The binder, an antibody Fv, covers a mixed surface of the transcriptional antiterminator Rof from Pleurocapsales: an acidic helix near the N-terminus and neighbouring strands bearing acidic, basic and aromatic side chains. All structures and effects on binding described here come from computation, not experiment.

Target sequence: MSNYTPVSCELYDHLEAIATLKQECSLTYKQENGQWAKARGKIVDVYAADGADWCKLSDDTVIRLDQIEDFESN

Starting design: VH: QVQLVESGGGSVQPGRSLRLSCEASGFTFSDYAMHWVRQPPGKGLEWVSSINSYGDRTAYADSVKGRFTISRDNARNSLYLQMNSLRLEDTAFYYCAKGKGGYSIYGSGFGYWGQGTLVTVSS VL: QSVLTQPPSASGTPGQRVTISCSGSSSNFENALMYWYQQLPGTAPKLLIYRDDDRPSGVPDRFSGSRSGTSASLAISGLRSEDEADYYCAARPSDPDKPPVFGTGTKVTVL

The two are predicted to dock like this:
Amino acid sequence: MSNYTPVSCELYDHLEAIATLKQECSLTYKQENGQWAKARGKIVDVYAADGADWCKLSDDTVIRLDQIEDFESN
Amino acid sequence: QVQLVESGGGSVQPGRSLRLSCEASGFTFSDYAMHWVRQPPGKGLEWVSSINSYGDRTAYADSVKGRFTISRDNARNSLYLQMNSLRLEDTAFYYCAKGKGGYSIYGSGFGYWGQGTLVTVSS
Amino acid sequence: QSVLTQPPSASGTPGQRVTISCSGSSSNFENALMYWYQQLPGTAPKLLIYRDDDRPSGVPDRFSGSRSGTSASLAISGLRSEDEADYYCAARPSDPDKPPVFGTGTKVTVL
Repeated sequence: MSNYTPVSCELYDHLEAIATLKQECSLTYKQENGQWAKARGKIVDVYAADGADWCKLSDDTVIRLDQIEDFESN
Repeated sequence: QVQLVESGGGSVQPGRSLRLSCEASGFTFSDYAMHWVRQPPGKGLEWVSSINSYGDRTAYADSVKGRFTISRDNARNSLYLQMNSLRLEDTAFYYCAKGKGGYSIYGSGFGYWGQGTLVTVSS
Repeated sequence: QSVLTQPPSASGTPGQRVTISCSGSSSNFENALMYWYQQLPGTAPKLLIYRDDDRPSGVPDRFSGSRSGTSASLAISGLRSEDEADYYCAARPSDPDKPPVFGTGTKVTVL
């Protein structure tokens, strides 16, 4: 498990807003194997665990926040 | 809909300065990374600079580092490019672009573009 | 440095399928995200394909993107006269600290 680097307030603020507004979003993130991945859904939780911050999507996808490259919402 | 209107282009001699502006409307400007991309007349596209939604992270192409400064004013829905020590090779159309996403300064793609403003640097 | 090479031109007749290649010169493109832009004569570029194969709202499905290795491809099916334009690929390199790179551009002519 790679070391976690805390993310900027900008990223956290955007994710919390999307979650609060229950918006559908599309995320681009880097997987542990170094491959880009895409995910879609609503953000149902943003939480701290195991020394890192995470977001969980409505399809149960869990992404560590420092893996996120970008996002868009409707 | 999304509109981006660039201004401030013109003809200047090498070593002089220009300041470009981009006025944005039709979206929540403060939610998006913003970009400058240039195109010399009759040539291809070159990324110049990007700034994140908060304005506290910036990036520059090597060809402009130390000479150009990107900034934004979220209260005025405005993006700026201060271009100092201009060179002949800076001659180009300069486009303001809105990122497809809200965060990345390198990676989201350039979702919407203005019509560009021409900068000509010549003796 | 890293280069995205495109053929300088491509042509087809109305109704044909035209494919434009985009070849990366370096391993930094192997897991890159790829983008395509259309630039009609005298206008600004328009995002056509993002993140390899996604189309923005309003882009017809006759435009499609794909990628393999360090390369990407744009296909235009059912070619129309209004598709006559310059097309640029671009990459988000796999290294998150590397800036985006544009391809050399392809002029598509409809015969």

Numbering is sequential along each chain. Binder residues are marked HC (heavy chain) or LC (light chain), and unmarked residues belong to the target.

## Step 1: HC 54, LC 32 and 93

Is HC p.Tyr54Asn + LC p.Ala32Glu + LC p.Pro93Ile worth making? Probably not; binding is predicted to fall sharply. In the starting design, HC Tyr54 rests against Glu10 and hydrogen-bonds to Asp13, while both LC residues only graze Trp36. The variant cannot be placed reliably, so the cause stays open.

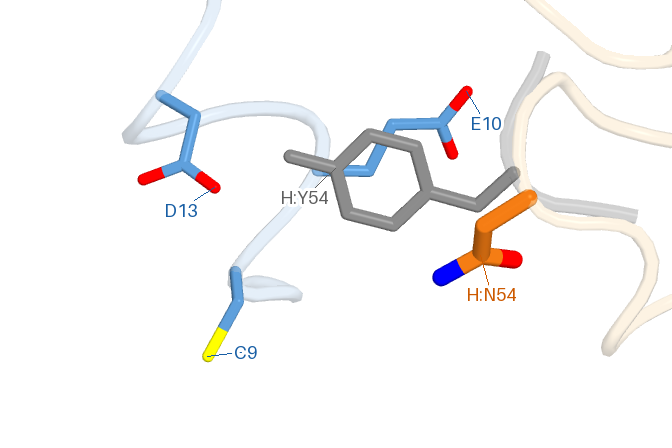
HC p.Tyr54Asn laid onto the earlier pose near Glu10 and Asp13, with the old side chain gray, the new orange and target residues blue. Dashes in these pictures mark polar contacts in a single prediction; the text goes by what most predictions agree on, which may be fewer bonds.

## Step 2: HC 103 and LC 94

Is HC p.Tyr103His + LC p.Ser94Val deleterious to binding? Yes, severely so in the prediction. HC Tyr103 lies against Glu10, Leu11 and Phe71, and the LC Ser94 backbone bonds to Lys30. Smaller, more polar histidine may suit that partly hydrophobic patch poorly, but no dependable pose confirms this.

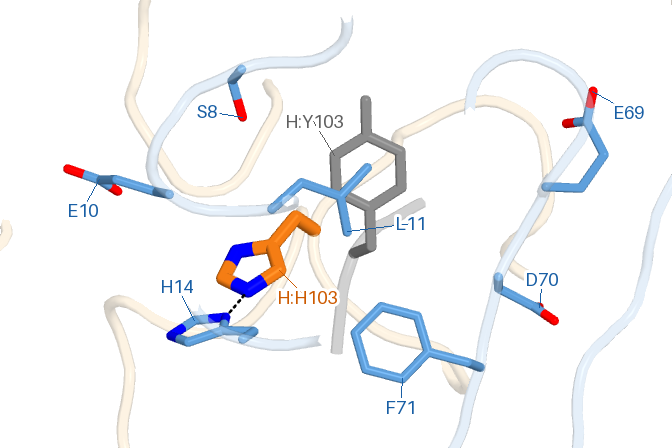
HC p.Tyr103His near Glu10, Leu11 and Phe71.

## Step 3: HC 102, LC 94 and 96

Does the binder fare worse after HC p.Gly102Asn + LC p.Ser94Glu + LC p.Pro96Phe? No, it is predicted to bind far better, and all three carry forward. HC Asn102 keeps glycine's backbone bonds to Asp70 and Phe71, adding packing on Phe71 and a hydrogen bond to the Ser73 backbone. LC Phe96 nestles against Lys30, Trp36, Gln67 and Glu69, where proline made no lasting contact. LC Glu94 retains the backbone bond to Lys30. The added contacts plausibly explain the gain, though no mutation can be credited alone.

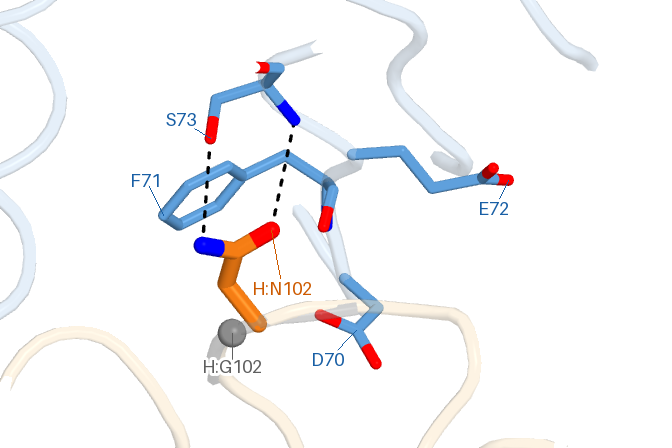
HC p.Gly102Asn near Asp70, Phe71 and Ser73.

## Step 4: HC 54

Would HC p.Tyr54Phe make binding worse or better? Worse, by prediction. The ring still meets Glu10, but without the hydroxyl it loses both its hydrogen bond and its packing with Asp13. This acidic spot seems to favor a ring tipped with a hydrogen-bond donor.

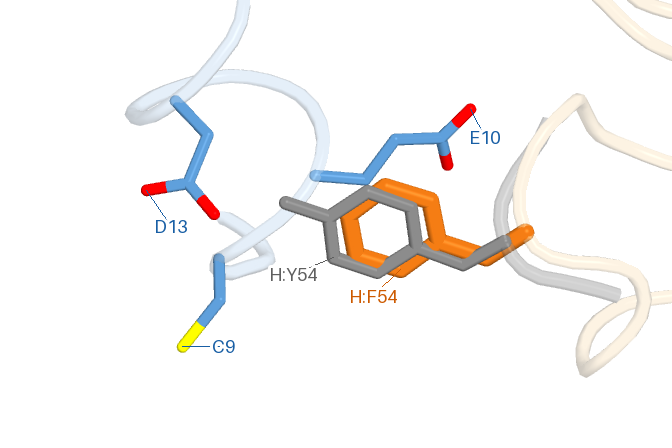
HC p.Tyr54Phe near Glu10 and Asp13.

## Step 5: HC 102 and 104, LC 94

Is HC p.Asn102Ile + HC p.Ser104Tyr + LC p.Glu94Asp worthwhile? Probably not; a large loss of binding is expected. HC Ile102 reaches His14 but gives up the Ser73 bond. HC Tyr104 touches Leu11, abandoning serine's hydrogen bonds to Glu69 and Asp70. LC Asp94 trades its backbone bond to Lys30 for a salt bridge. The lost hydrogen bonds may outweigh the new contacts.

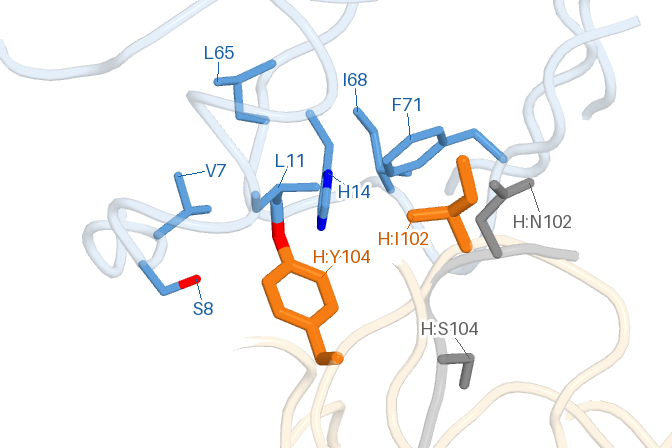
HC p.Asn102Ile + HC p.Ser104Tyr near Leu11, His14 and Phe71.

## Step 6: HC 53 and 104

Does HC p.Ser53Thr + HC p.Ser104Arg harm binding? Yes, greatly, in the model. HC Ser53 hydrogen-bonds to Glu10 and His14, and HC Ser104 to Glu69 and Asp70. Arginine complements the acidic surroundings in charge but may be too bulky. With no trustworthy pose, that remains a guess.

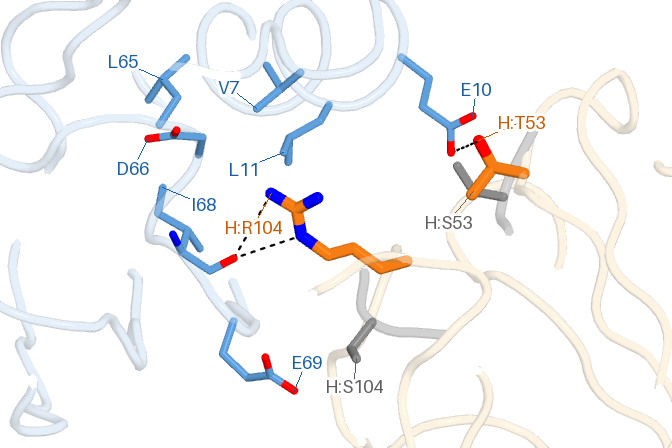
HC p.Ser53Thr + HC p.Ser104Arg near Glu10, Leu11 and Glu69.

## Step 7: HC 101 and 103, LC 50

Does HC p.Gly101Ser + HC p.Tyr103Asn + LC p.Tyr50Glu leave a weaker binder than the best design so far? Yes, it is predicted to bind worse. HC Ser101, formerly a glancing contact, takes over the backbone bond and packing with Phe71 from HC Asn102. HC Asn103 keeps Leu11 and bonds to the Ile68 backbone, but loses Glu10, Asp70 and Phe71. LC Glu50 drops tyrosine's bond to Glu72, which may repel it. The HC loop appears to shift along the strand.

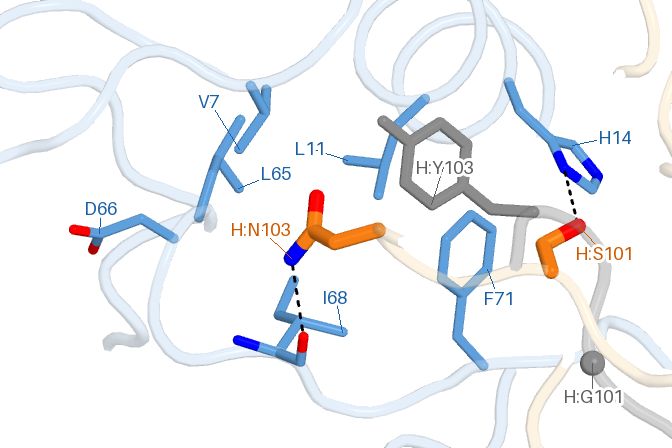
HC p.Gly101Ser + HC p.Tyr103Asn near Leu11, Ile68 and Phe71, with the old binder laid onto the new pose.

## Step 8: HC 103 and LC 33

Hypothetically, would HC p.Tyr103Met + LC p.Leu33Val hurt or help? It would hurt predicted binding badly. HC Met103 keeps most of tyrosine's contacts but misses Glu10, and the salt bridge from HC Arg57 to Glu10 disappears. LC Val33 still touches Trp36, as leucine does. A loosened hold on the helix is one possible explanation.

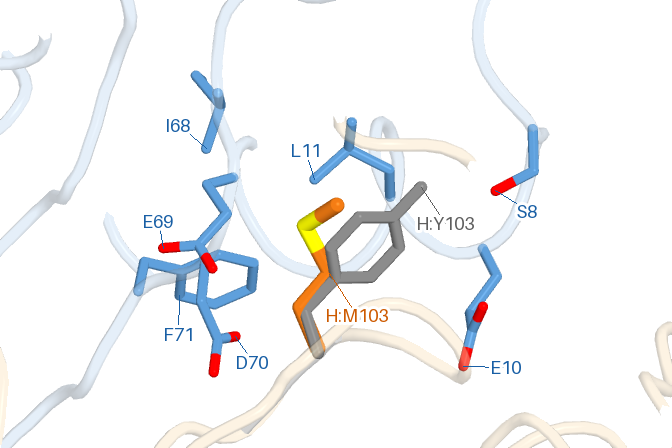
HC p.Tyr103Met near Glu10, Leu11, Asp70 and Phe71.

## Step 9: LC 33

Is LC p.Leu33Thr worth a try? Probably not; computed binding drops steeply. Leucine packs against Trp36, whereas shorter, polar threonine makes no steady contact. LC Arg51 also loses packing with Lys38, and LC Phe96 with Lys30. Leucine's hydrophobic reach apparently helps seat this part of the light chain.

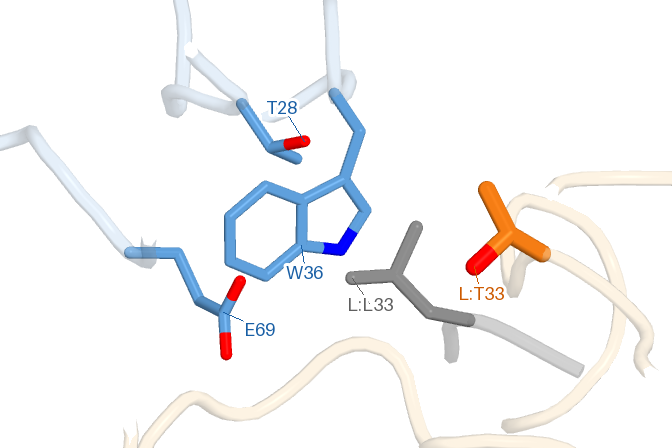
LC p.Leu33Thr near Thr28, Trp36 and Glu69.

## Step 10: LC 92

Is LC p.Arg92Lys deleterious? No, it is predicted to be advantageous, and it joins the best design so far. Lysine preserves arginine's packing and salt bridge with Glu69 and adds contact with Trp36. Its slimmer tip may let it lie against the ring while still pairing with the acid.

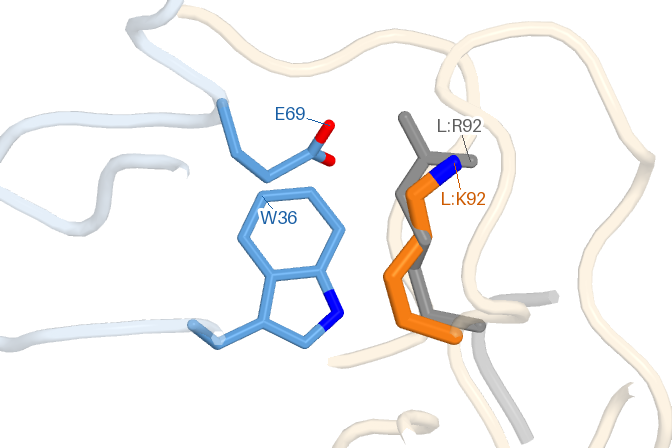
LC p.Arg92Lys near Trp36 and Glu69.

## Step 11: HC 52 and LC 93

Is the binder worse after HC p.Asn52Gly + LC p.Pro93Leu? No, it is expected to bind better, and both mutations are kept. HC Gly52 surrenders asparagine's hydrogen bond and packing with Glu10, and LC Leu93 only brushes Trp36, as proline did. The contacts do not explain this gain.

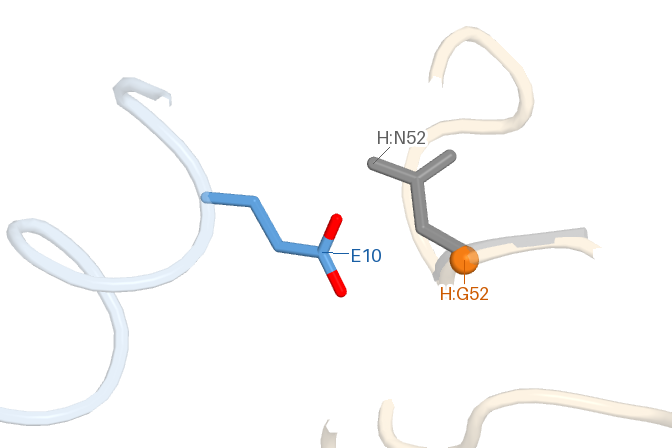
HC p.Asn52Gly near Glu10.

## Step 12: HC 101

Would HC p.Gly101Tyr weaken or strengthen binding? Weaken it, the model suggests. Tyrosine packs against Asp70, Phe71 and Glu72, which glycine only skims, but HC Asn102 loses its bond to Ser73. As with serine in step 7, a side chain here may disturb its neighbour.

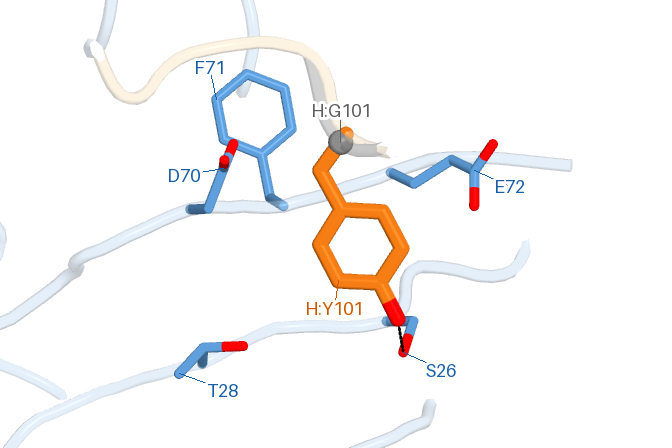
HC p.Gly101Tyr near Asp70, Phe71 and Glu72.

## Step 13: LC 94

Is LC p.Glu94Val worth adopting? Not for binding; little change is expected, so glutamate stays. Valine keeps the backbone bond to Lys30 and adds packing there. A backbone contact can tolerate different side chains, which points toward HC His103 as the likelier problem in step 2, albeit in a different background.

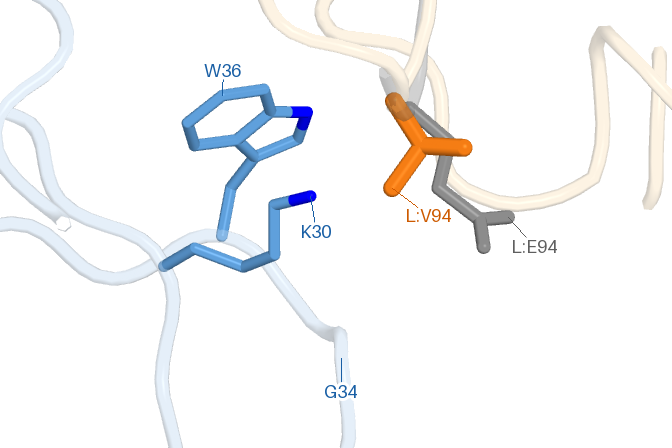
LC p.Glu94Val near Lys30 and Trp36.

## Step 14: HC 101 and 102, LC 93

Is HC p.Gly101Tyr + HC p.Asn102Lys + LC p.Leu93Ala damaging to binding? Yes, heavily, by prediction. It repeats the unfavorable HC Tyr101, replaces the asparagine that bonds to Ser73, and shortens a residue with little hold on Trp36. No reliable pose emerges to separate their effects.

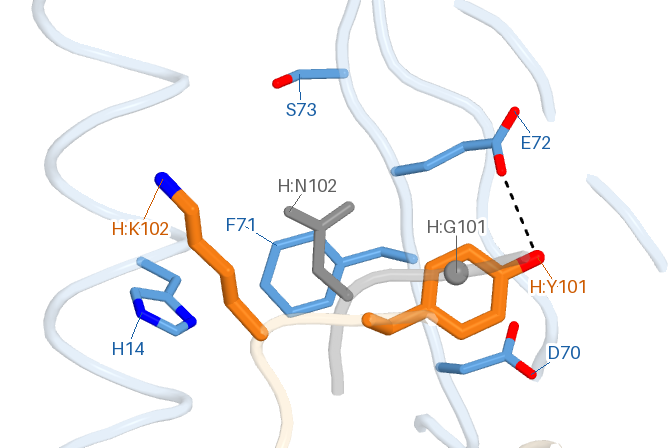
HC p.Gly101Tyr + HC p.Asn102Lys near Asp70, Phe71 and Ser73.

## Step 15: HC 54, 104 and 107

Does HC p.Tyr54Leu + HC p.Ser104Asp + HC p.Gly107Asn bind worse than the best design so far? Yes, far worse in the model. HC Leu54 cannot replace tyrosine's bond to Asp13. HC Asp104 brings negative charge to where serine bonds with Glu69 and Asp70, and HC Asn107 adds bulk where glycine grazes Glu69. Repulsion is plausible, but the pose is too uncertain to tell.

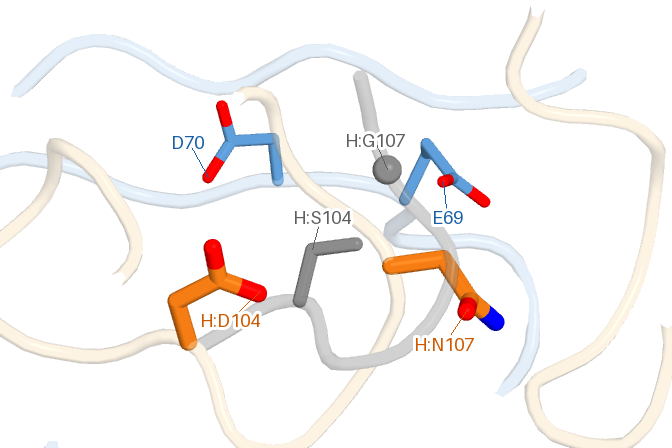
HC p.Ser104Asp + HC p.Gly107Asn near Glu69 and Asp70.

## Step 16: HC 52, LC 54 and 96

Would HC p.Gly52His + LC p.Asp54Lys + LC p.Phe96His make binding worse or better? Much worse, as computed. HC His52 adds bulk near Glu10, LC Lys54 reverses the charge that pairs with Lys38, and LC His96 makes the ring beside Trp36 more polar. Any could contribute, and the variant has no credible pose.

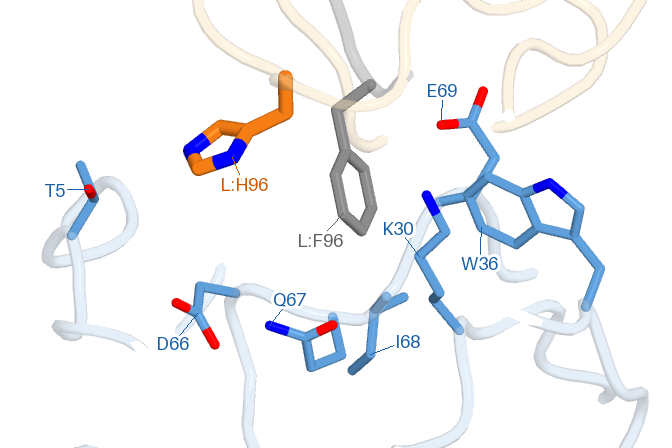
LC p.Phe96His near Lys30, Trp36, Gln67 and Glu69.

## The resulting design

The overall best comes from step 11, with far better predicted binding than the start and a confidently modelled interface. It carries HC p.Asn52Gly + HC p.Gly102Asn + LC p.Arg92Lys + LC p.Pro93Leu + LC p.Ser94Glu + LC p.Pro96Phe.

Final design: VH: QVQLVESGGGSVQPGRSLRLSCEASGFTFSDYAMHWVRQPPGKGLEWVSSIGSYGDRTAYADSVKGRFTISRDNARNSLYLQMNSLRLEDTAFYYCAKGKGNYSIYGSGFGYWGQGTLVTVSS VL: QSVLTQPPSASGTPGQRVTISCSGSSSNFENALMYWYQQLPGTAPKLLIYRDDDRPSGVPDRFSGSRSGTSASLAISGLRSEDEADYYCAAKLEDFDKPPVFGTGTKVTVL

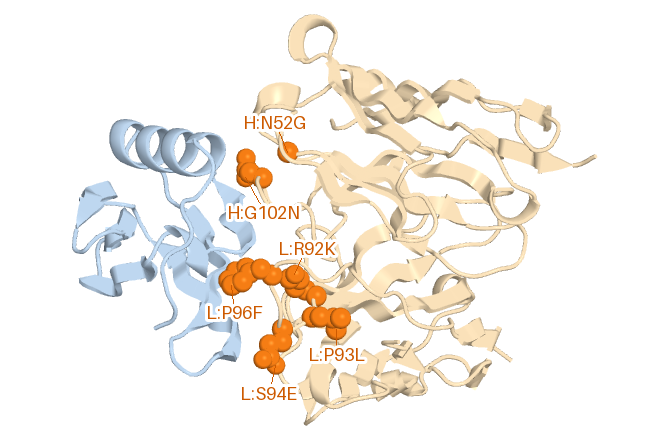
The whole final complex, target pale blue and binder pale orange, with side chains changed from the start as orange spheres.

The predictions favor hydrogen-bond donors and positive charge facing the acidic helix: HC Ser53 and HC Arg57 at Glu10, and HC Tyr54 at Asp13. From Glu69 to Ser73, they favor a close-fitting loop with glycine at HC 101, asparagine at HC 102, tyrosine at HC 103 and small, polar serine at HC 104, though the last three were changed only alongside other positions.

Around Trp36, the favored designs offer hydrophobic packing from LC Leu33 and LC Phe96, with LC Lys92 also pairing with Glu69. Salt bridges from LC Asp53 and LC Asp54 to Lys38, and from HC Lys100 to Glu72, complete the modelled interface. LC 94 accepts either glutamate or valine.

The clearest things to avoid are removing the HC 54 hydroxyl, adding bulk at HC 101 and placing a short polar residue at LC 33. Combinations that put like charges together also fare poorly, and extra contacts alone do not guarantee better predicted binding.